The target is a BMC domain-containing protein.

Target sequence: MGKIGNAIGVLEISYYSNTVVVVDRALKAADVDIVSFHKKLGGKLCHAVLAGGTSAVEAAIEAAVQAAETVGSDAIKVAAVINAPHPEIMKLLNMIE

Starting minibinder sequence: MKKVDFTKEENDFLALLGKVGSLLGPKLLEKYFPGFSEAEAEAMFRAAAKGEFVVDPKQYMAMFKSLIKKSDSESFRATLRKLLSKVKKAAQ

Computed backbone of the complex, before any changes:
Amino acid sequence: MGKIGNAIGVLEISYYSNTVVVVDRALKAADVDIVSFHKKLGGKLCHAVLAGGTSAVEAAIEAAVQAAETVGSDAIKVAAVINAPHPEIMKLLNMIE
Amino acid sequence: MKKVDFTKEENDFLALLGKVGSLLGPKLLEKYFPGFSEAEAEAMFRAAAKGEFVVDPKQYMAMFKSLIKKSDSESFRATLRKLLSKVKKAAQ
């Protein structure tokens, strides 16, 4: 239940291979789960949404940013933490699949 | 185009709304975000992240009205009505 706690993290990363590395580091750094993942432009742009407690999401995003330096300093296009996501918006997010 | 000042909580709400809108695909985007392109939903996310909203009032009001009509959640509708009121006031 803490997985869908107070925050989500949003990552937009260039290329699927970079995304795998960056998201793996984020998941290992903190107690968060992937709640949405999408490939766009044939894998040239990937979106990942992580959920967890506020501190966990912040730590996961920080780890992702640090990991991006190893795959290419400009790999992350968006990294953001959003607190207290409204359940109705999360419902829309679940429709994406 | 009108500048609208949203609170931090309202910006967080709009940021998530915009990001989700950018991911919905064309059928769901048209259903829930009428008159928005994928790029415009992404722009909503980026504007909210910066806290710097300059909006087309008619476009944003139409989106908020559509979401209110489709929602069964009073708290969601209440938040959307507050946002709608702010955009309407800015359009005066």

Every structure and outcome here reflects a computed view of the interface, not a laboratory measurement.

## Variant 1: F45→M

F45→M, in the binder's helix 3, scores below the starting design, which remains the reference. The phenylalanine rests against V78 and A80 on a target strand, whereas with methionine the binder cannot be placed reliably. A broad, rigid ring may cover this patch better than a flexible chain, but there are no new contacts to inspect.

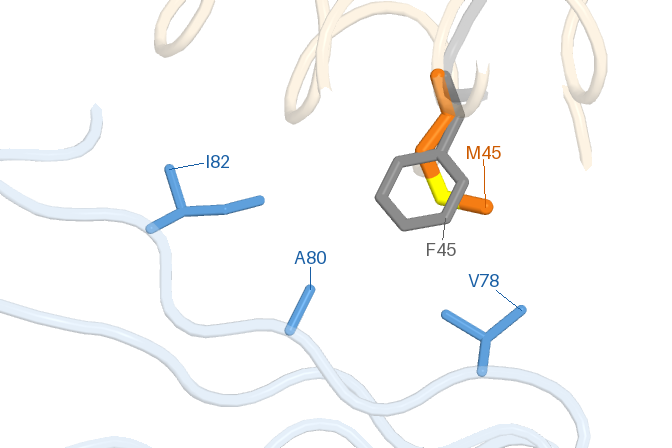
F45→M laid onto the earlier design's pose near target V78, A80 and I82, with the old side chain gray, the new one orange and target residues blue. Each close-up shows one of several predicted models, with close polar atoms joined by dashes; only those that persist from model to model count as bonds in the text.

## Variant 2: E42→R

Also in helix 3, E42→R gives a predicted loss and is set aside. The glutamate sits close to the target's E12, so reversing its charge might be expected to relieve repulsion. Yet the arginine variant has no dependable pose, and the contacts cannot tell us why.

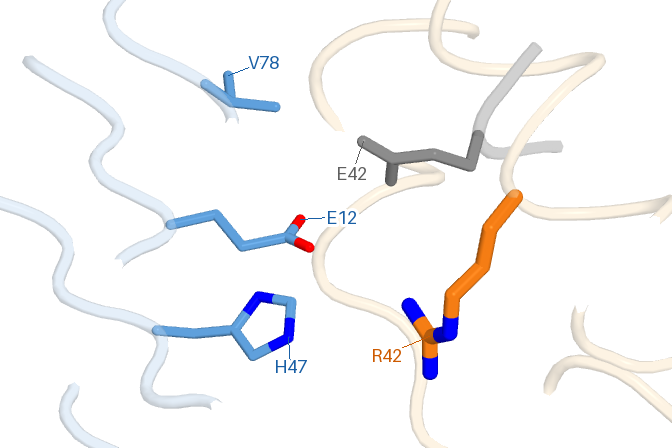
E42→R with target E12, H47 and V78.

## Variant 3: K19→L

K19→L, in helix 1, brings a large predicted gain and becomes the reference. The lysine lies against target V10 and forms a salt bridge with E12; leucine instead packs against target H47. Elsewhere, binder D12 meets target I82, and binder L23 and E42 engage target K40, while binder V20 and L23 leave target I89 and H47, respectively. This strand surface seems to favor a nonpolar side chain, perhaps because partly burying a charge costs more than the salt bridge returns.

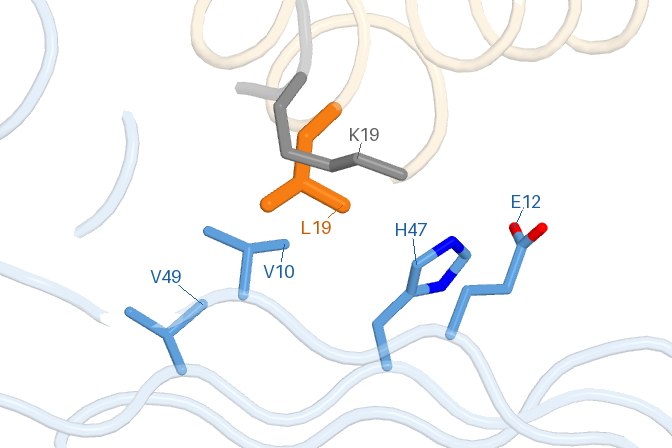
K19→L beside target V10, E12, H47 and V49.

## Variant 4: L16→H

With L16→H in helix 1, the design scores far below the reference. Leucine sits among target I8, P85 and I89. Histidine keeps I89 but trades the others for I82, and binder D12 and F13 lose their packing against the target. A polar ring probably fits this hydrophobic patch poorly and unsettles its neighbors along the helix.

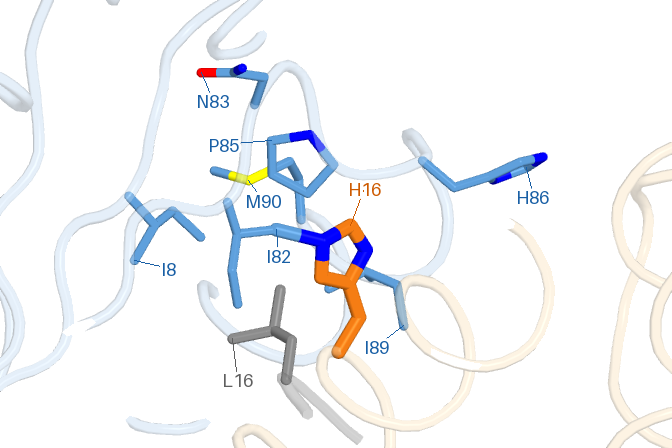
L16→H among target residues including I8, I82, P85, H86 and I89.

## Variant 5: L16→A

Shortening the same side chain, L16→A, produces a large predicted loss. Alanine touches target I82 and I89 but no longer reaches I8 or P85. Binder A15 picks up target I82, while binder L19, L23 and F45 each give up some packing. Being nonpolar is apparently not enough here: the side chain also has to fill the space.

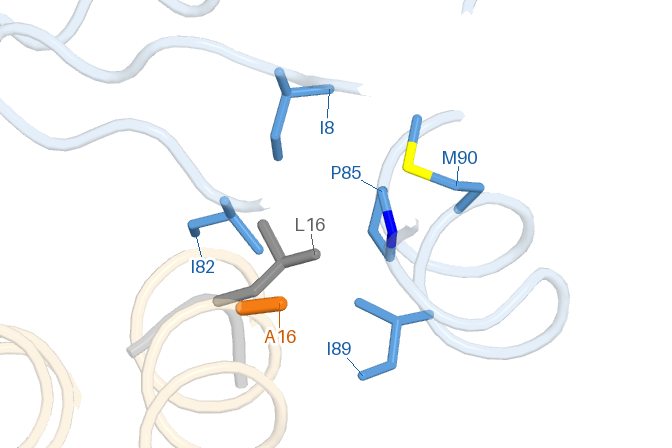
L16→A with target I8, I82, P85, I89 and M90.

## Variant 6: E42→R

E42→R, now made alongside L19, scores above the reference and is carried forward. Glutamate forms a salt bridge with target K40 and a hydrogen bond with H47, but lies near the like charge of E12. Arginine packs against target L45 instead, and binder V20, L23 and R46 gain contact with target I89, H47 and V78, respectively.

Only position 19 distinguishes this design from variant 2, so the substitution's effect depends on its background. Plausibly, relieving the repulsion from target E12 pays off only once the positive charge of binder K19 has left the same area.

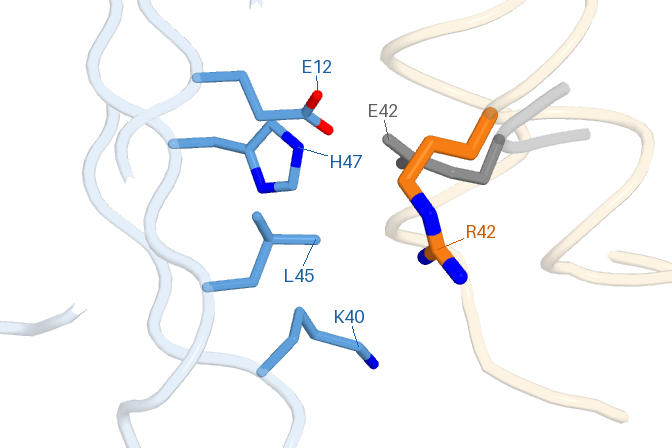
E42→R near target E12, K40, L45 and H47.

## Variant 7: E38→L

A large predicted loss follows E38→L in helix 3. The glutamate forms a salt bridge with target K40, whereas leucine finds no lasting partner on the target. The charge pair is the likely missing piece, especially as binder position 42 no longer offers that lysine an acidic group.

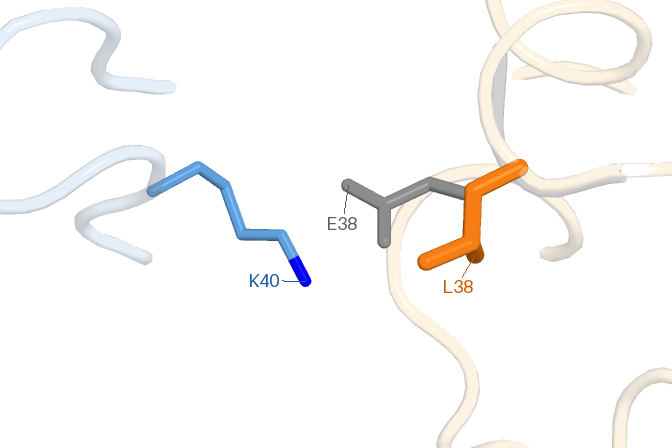
E38→L and target K40.

## Variant 8: D12→Y

D12→Y, in helix 1, scores far below the reference. Both side chains lie against target I82, so the larger ring adds no new partner. Binder V20 loses target I89, but that also happens in the favorable K19→L variant, and the contacts leave a loss this large unexplained.

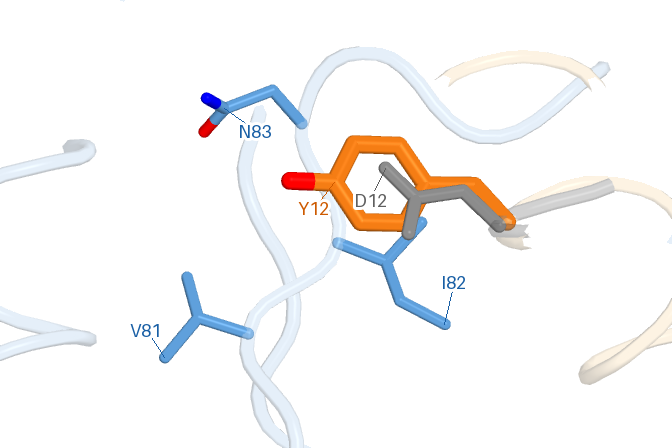
D12→Y alongside target V81, I82 and N83.

## Variant 9: L16→I

Exchanging leucine for its isomer in helix 1, L16→I, causes a large predicted loss. Isoleucine retains target I8, P85 and I89 and adds I82, but binder L17 and V20 both come away from target I89. Branching next to the backbone may alter how the helix sits. Taken with histidine and alanine, this suggests that the site favors leucine's particular shape.

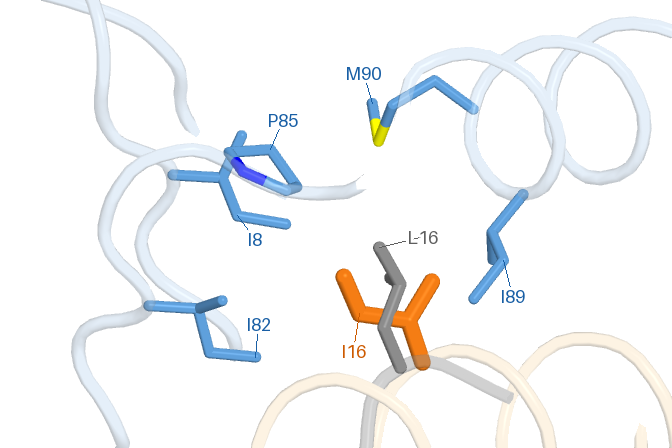
L16→I among target I8, I82, P85, I89 and M90.

## Variant 10: L19→H

The helix 1 substitution L19→H falls far below the reference. In the current reference, leucine contacts target V10 and H47; histidine keeps these and also reaches V49. The problem is therefore more likely chemistry than reach, since polar ring nitrogens are costly to bury against valines without hydrogen-bond partners.

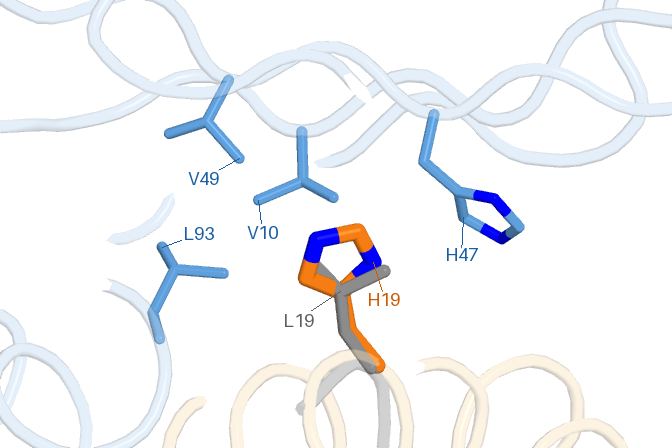
L19→H with target V10, H47, V49 and L93.

## Variant 11: F76→M

In helix 5, F76→M gives a predicted loss. Phenylalanine lies across target H86, E88 and I89, with a backbone hydrogen bond to H86. Methionine still touches H86 and E88 but loses I89 and the hydrogen bond, and packing also thins at binder L19, V20 and Y32. The ring may help seat the binder where this target loop meets a helix.

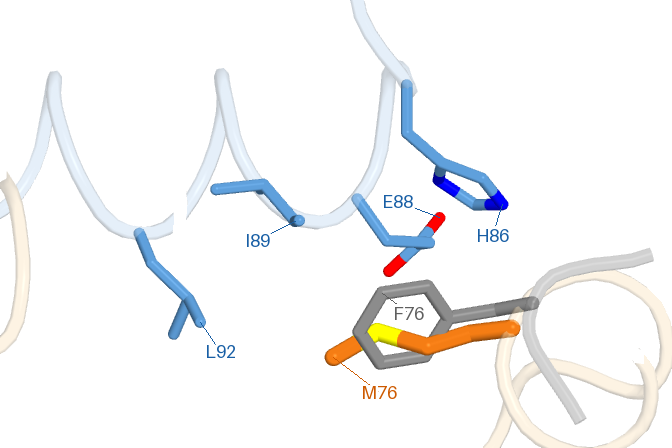
F76→M near target H86, E88, I89 and L92.

## Variant 12: L19→T

Back in helix 1, L19→T scores far below the reference. Threonine keeps target V10 but falls short of H47, and binder F45 loses target E12. New packing by binder A15 and L16 evidently does not compensate. Lysine, histidine and threonine all trail leucine here, which points to a preference for a sizable, wholly nonpolar side chain.

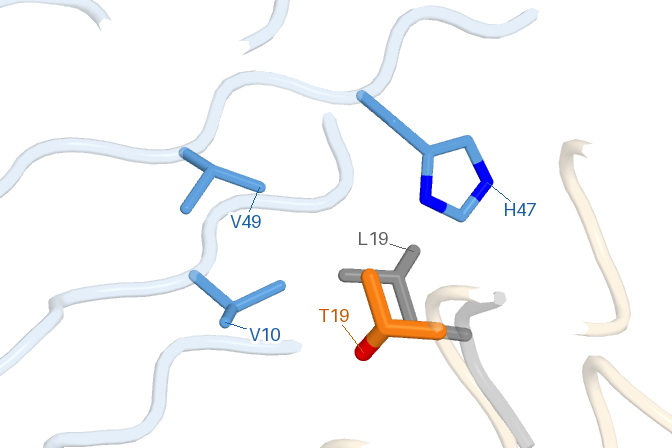
L19→T beside target V10, H47 and V49.

## Variant 13: S75→G

Removing a side chain in helix 5, S75→G, leads to a predicted loss. Serine hydrogen-bonds to target H86, which glycine only grazes, and the backbone hydrogen bond between binder F76 and that histidine disappears too. The missing polar contacts are a likely cause, and glycine's flexibility may also loosen the helix.

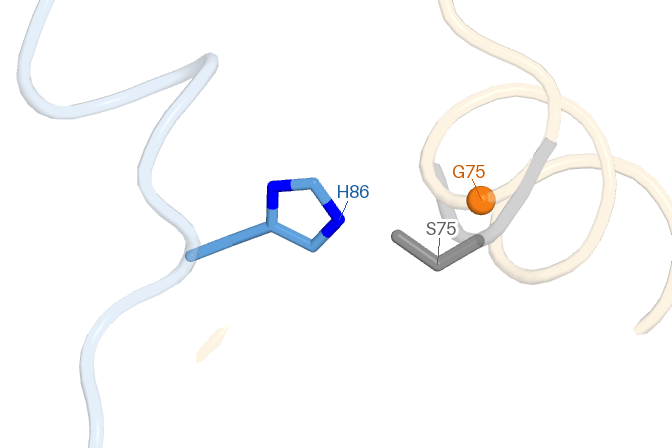
S75→G and target H86.

## Variant 14: F76→T

At the next position, F76→T scores below the reference. Threonine gives up target H86 and I89 and concentrates on E88, forming a hydrogen bond to it, as binder S71 and D72 now do. Binder L16 meanwhile loses target I8. Hydrogen bonds to a glutamate must compete with water, and these seem a poor exchange for the aromatic packing.

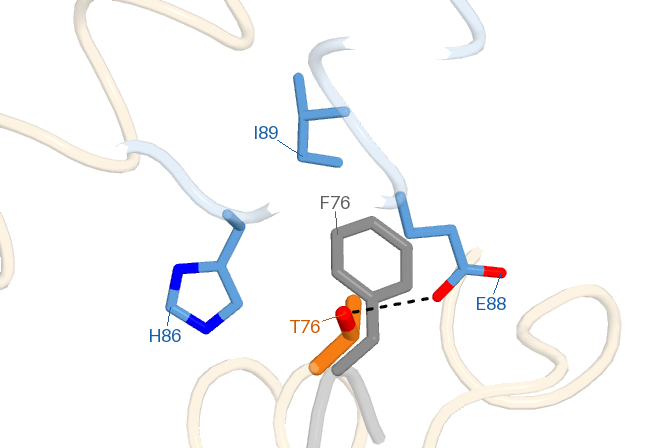
F76→T with target H86, E88 and I89.

## Variant 15: E38→D

E38→D, which shortens the acidic side chain in helix 3, brings a large predicted loss. The salt bridge with target K40 survives, binder S22 gains a backbone hydrogen bond to that lysine, and binder V20 leaves target I89. These changes do not readily explain the size of the loss. Since both leucine and aspartate fare poorly, glutamate's length may matter along with its charge.

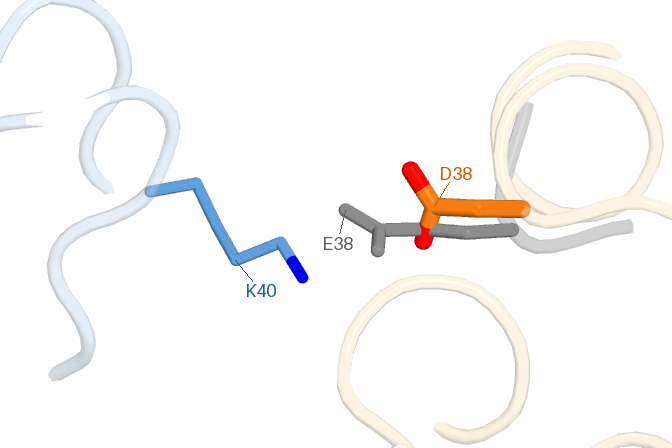
E38→D beside target K40.

## Variant 16: F76→V

With F76→V in helix 5, the design comes in below the reference. Valine touches target H86 but loses E88, I89 and the backbone hydrogen bond. Binder K8 and D12 gain hydrogen bonds to the target backbone at V81 and N83, while binder L16 and L23 lose target I8 and I96, respectively. Methionine, threonine and valine all miss target I89, suggesting that phenylalanine's reach to it matters.

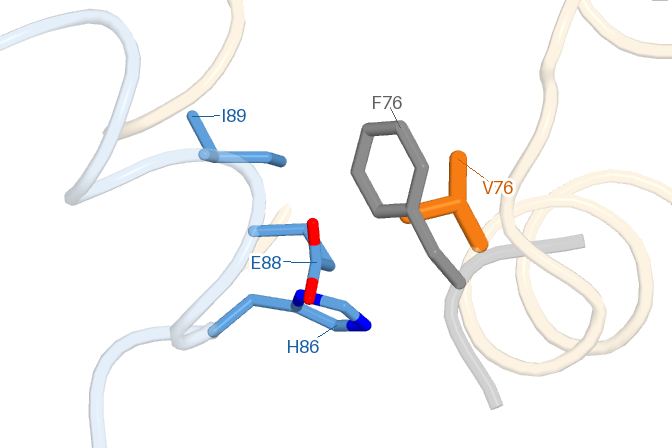
F76→V near target H86, E88 and I89.

## Variant 17: A15→Y

Enlarging a helix 1 side chain, A15→Y, results in a large predicted loss. Alanine only brushes target I82, whereas tyrosine spreads over V10, V78, A80 and I82. However, binder R42 and R46 lose their packing against target L45 and V78, respectively. The ring may be crowding a surface that helix 3 already uses, gaining contact at that helix's expense.

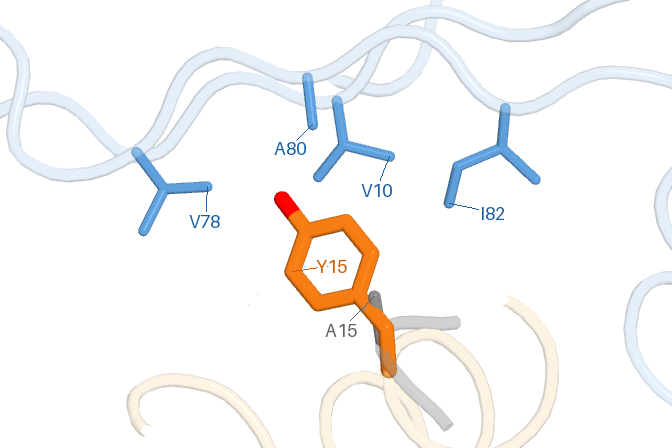
A15→Y with target V10, V78, A80 and I82.

## Variant 18: F53→L

F53→L, in a binder loop, yields a predicted gain and becomes the reference. Neither side chain stays in contact with the target, and the only interface change is that binder V20 loses target I89. The contacts do not account for the gain, though an effect on the binder's own fold is possible.

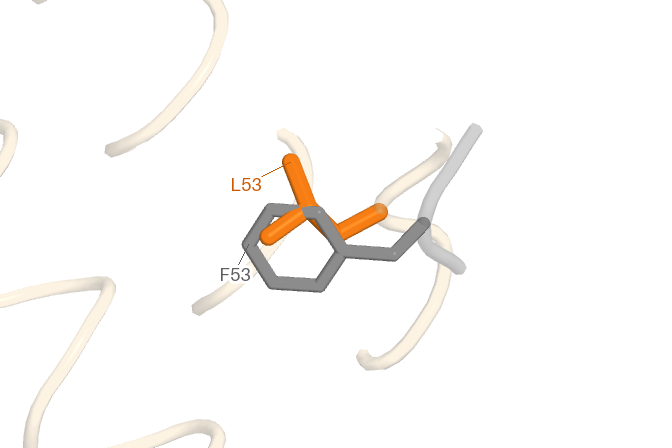
F53→L, with no target residue near enough to be drawn.

## Variant 19: D12→I

D12→I, in helix 1, scores far below the reference. Aspartate rests against target I82, and although isoleucine looks a natural partner for that residue, the variant has no reliably predicted placement. Tyrosine also fares poorly here, so a small or charged side chain may be preferred, but the structural reason is unclear.

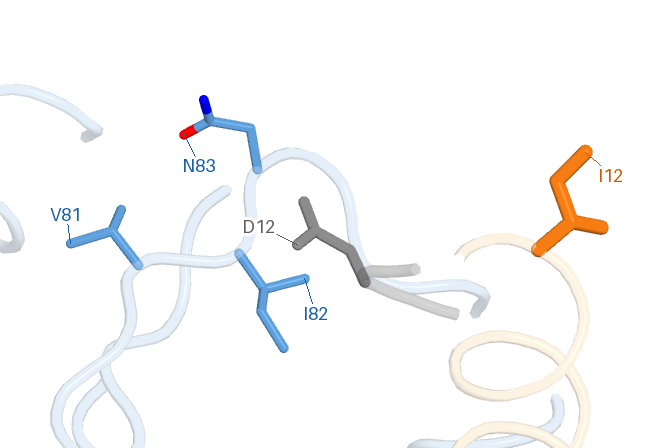
D12→I laid onto the earlier design's pose, with target V81, I82 and N83.

## The best design

The best design of the series combines K19→L, E42→R and F53→L. It scores far above the starting design, and its interface is predicted with confidence.

Final sequence: MKKVDFTKEENDFLALLGLVGSLLGPKLLEKYFPGFSEAEARAMFRAAAKGELVVDPKQYMAMFKSLIKKSDSESFRATLRKLLSKVKKAAQ

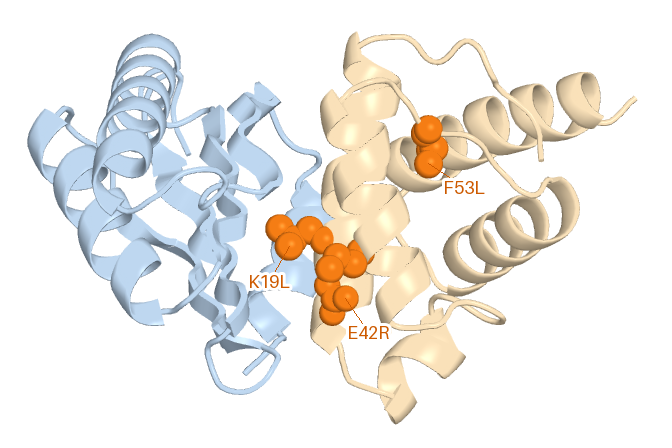
The whole final complex, with the target pale blue, the binder pale orange and side chains that differ from the start shown as orange spheres.

## What this target wants from a binder

The predictions favor a hydrophobic face on binder helix 1, with leucine at position 16 against target I8 and I89 and leucine at 19 against target H47. Every alternative tried at these positions scores far lower, even isoleucine at 16. Binder F13, L17, V20, L23 and L24 extend this face in the modelled complex, although no variant tests them.

On helix 3, the favored residues are glutamate at 38, paired with target K40, and phenylalanine at 45, over target V10, E12 and V78. Arginine at 42 is favored with leucine at 19, but not with lysine there. Binder R46, also untested, supplies a salt bridge to target E12. On helix 5, the predictions prefer serine at 75 to hydrogen-bond with target H86, and phenylalanine at 76 to span target H86, E88 and I89. Away from the interface, leucine is preferred to phenylalanine at 53, for no evident reason.

The changes to avoid, by these predictions, are polar or undersized side chains at binder positions 16 and 19, a shorter or uncharged one at 38, glycine at 75, loss of the rings at 45 and 76, and added bulk at 12 or 15. Extra contact does not by itself improve predicted binding; what appears to count is whether a side chain matches the shape and polarity of its patch without displacing its neighbors.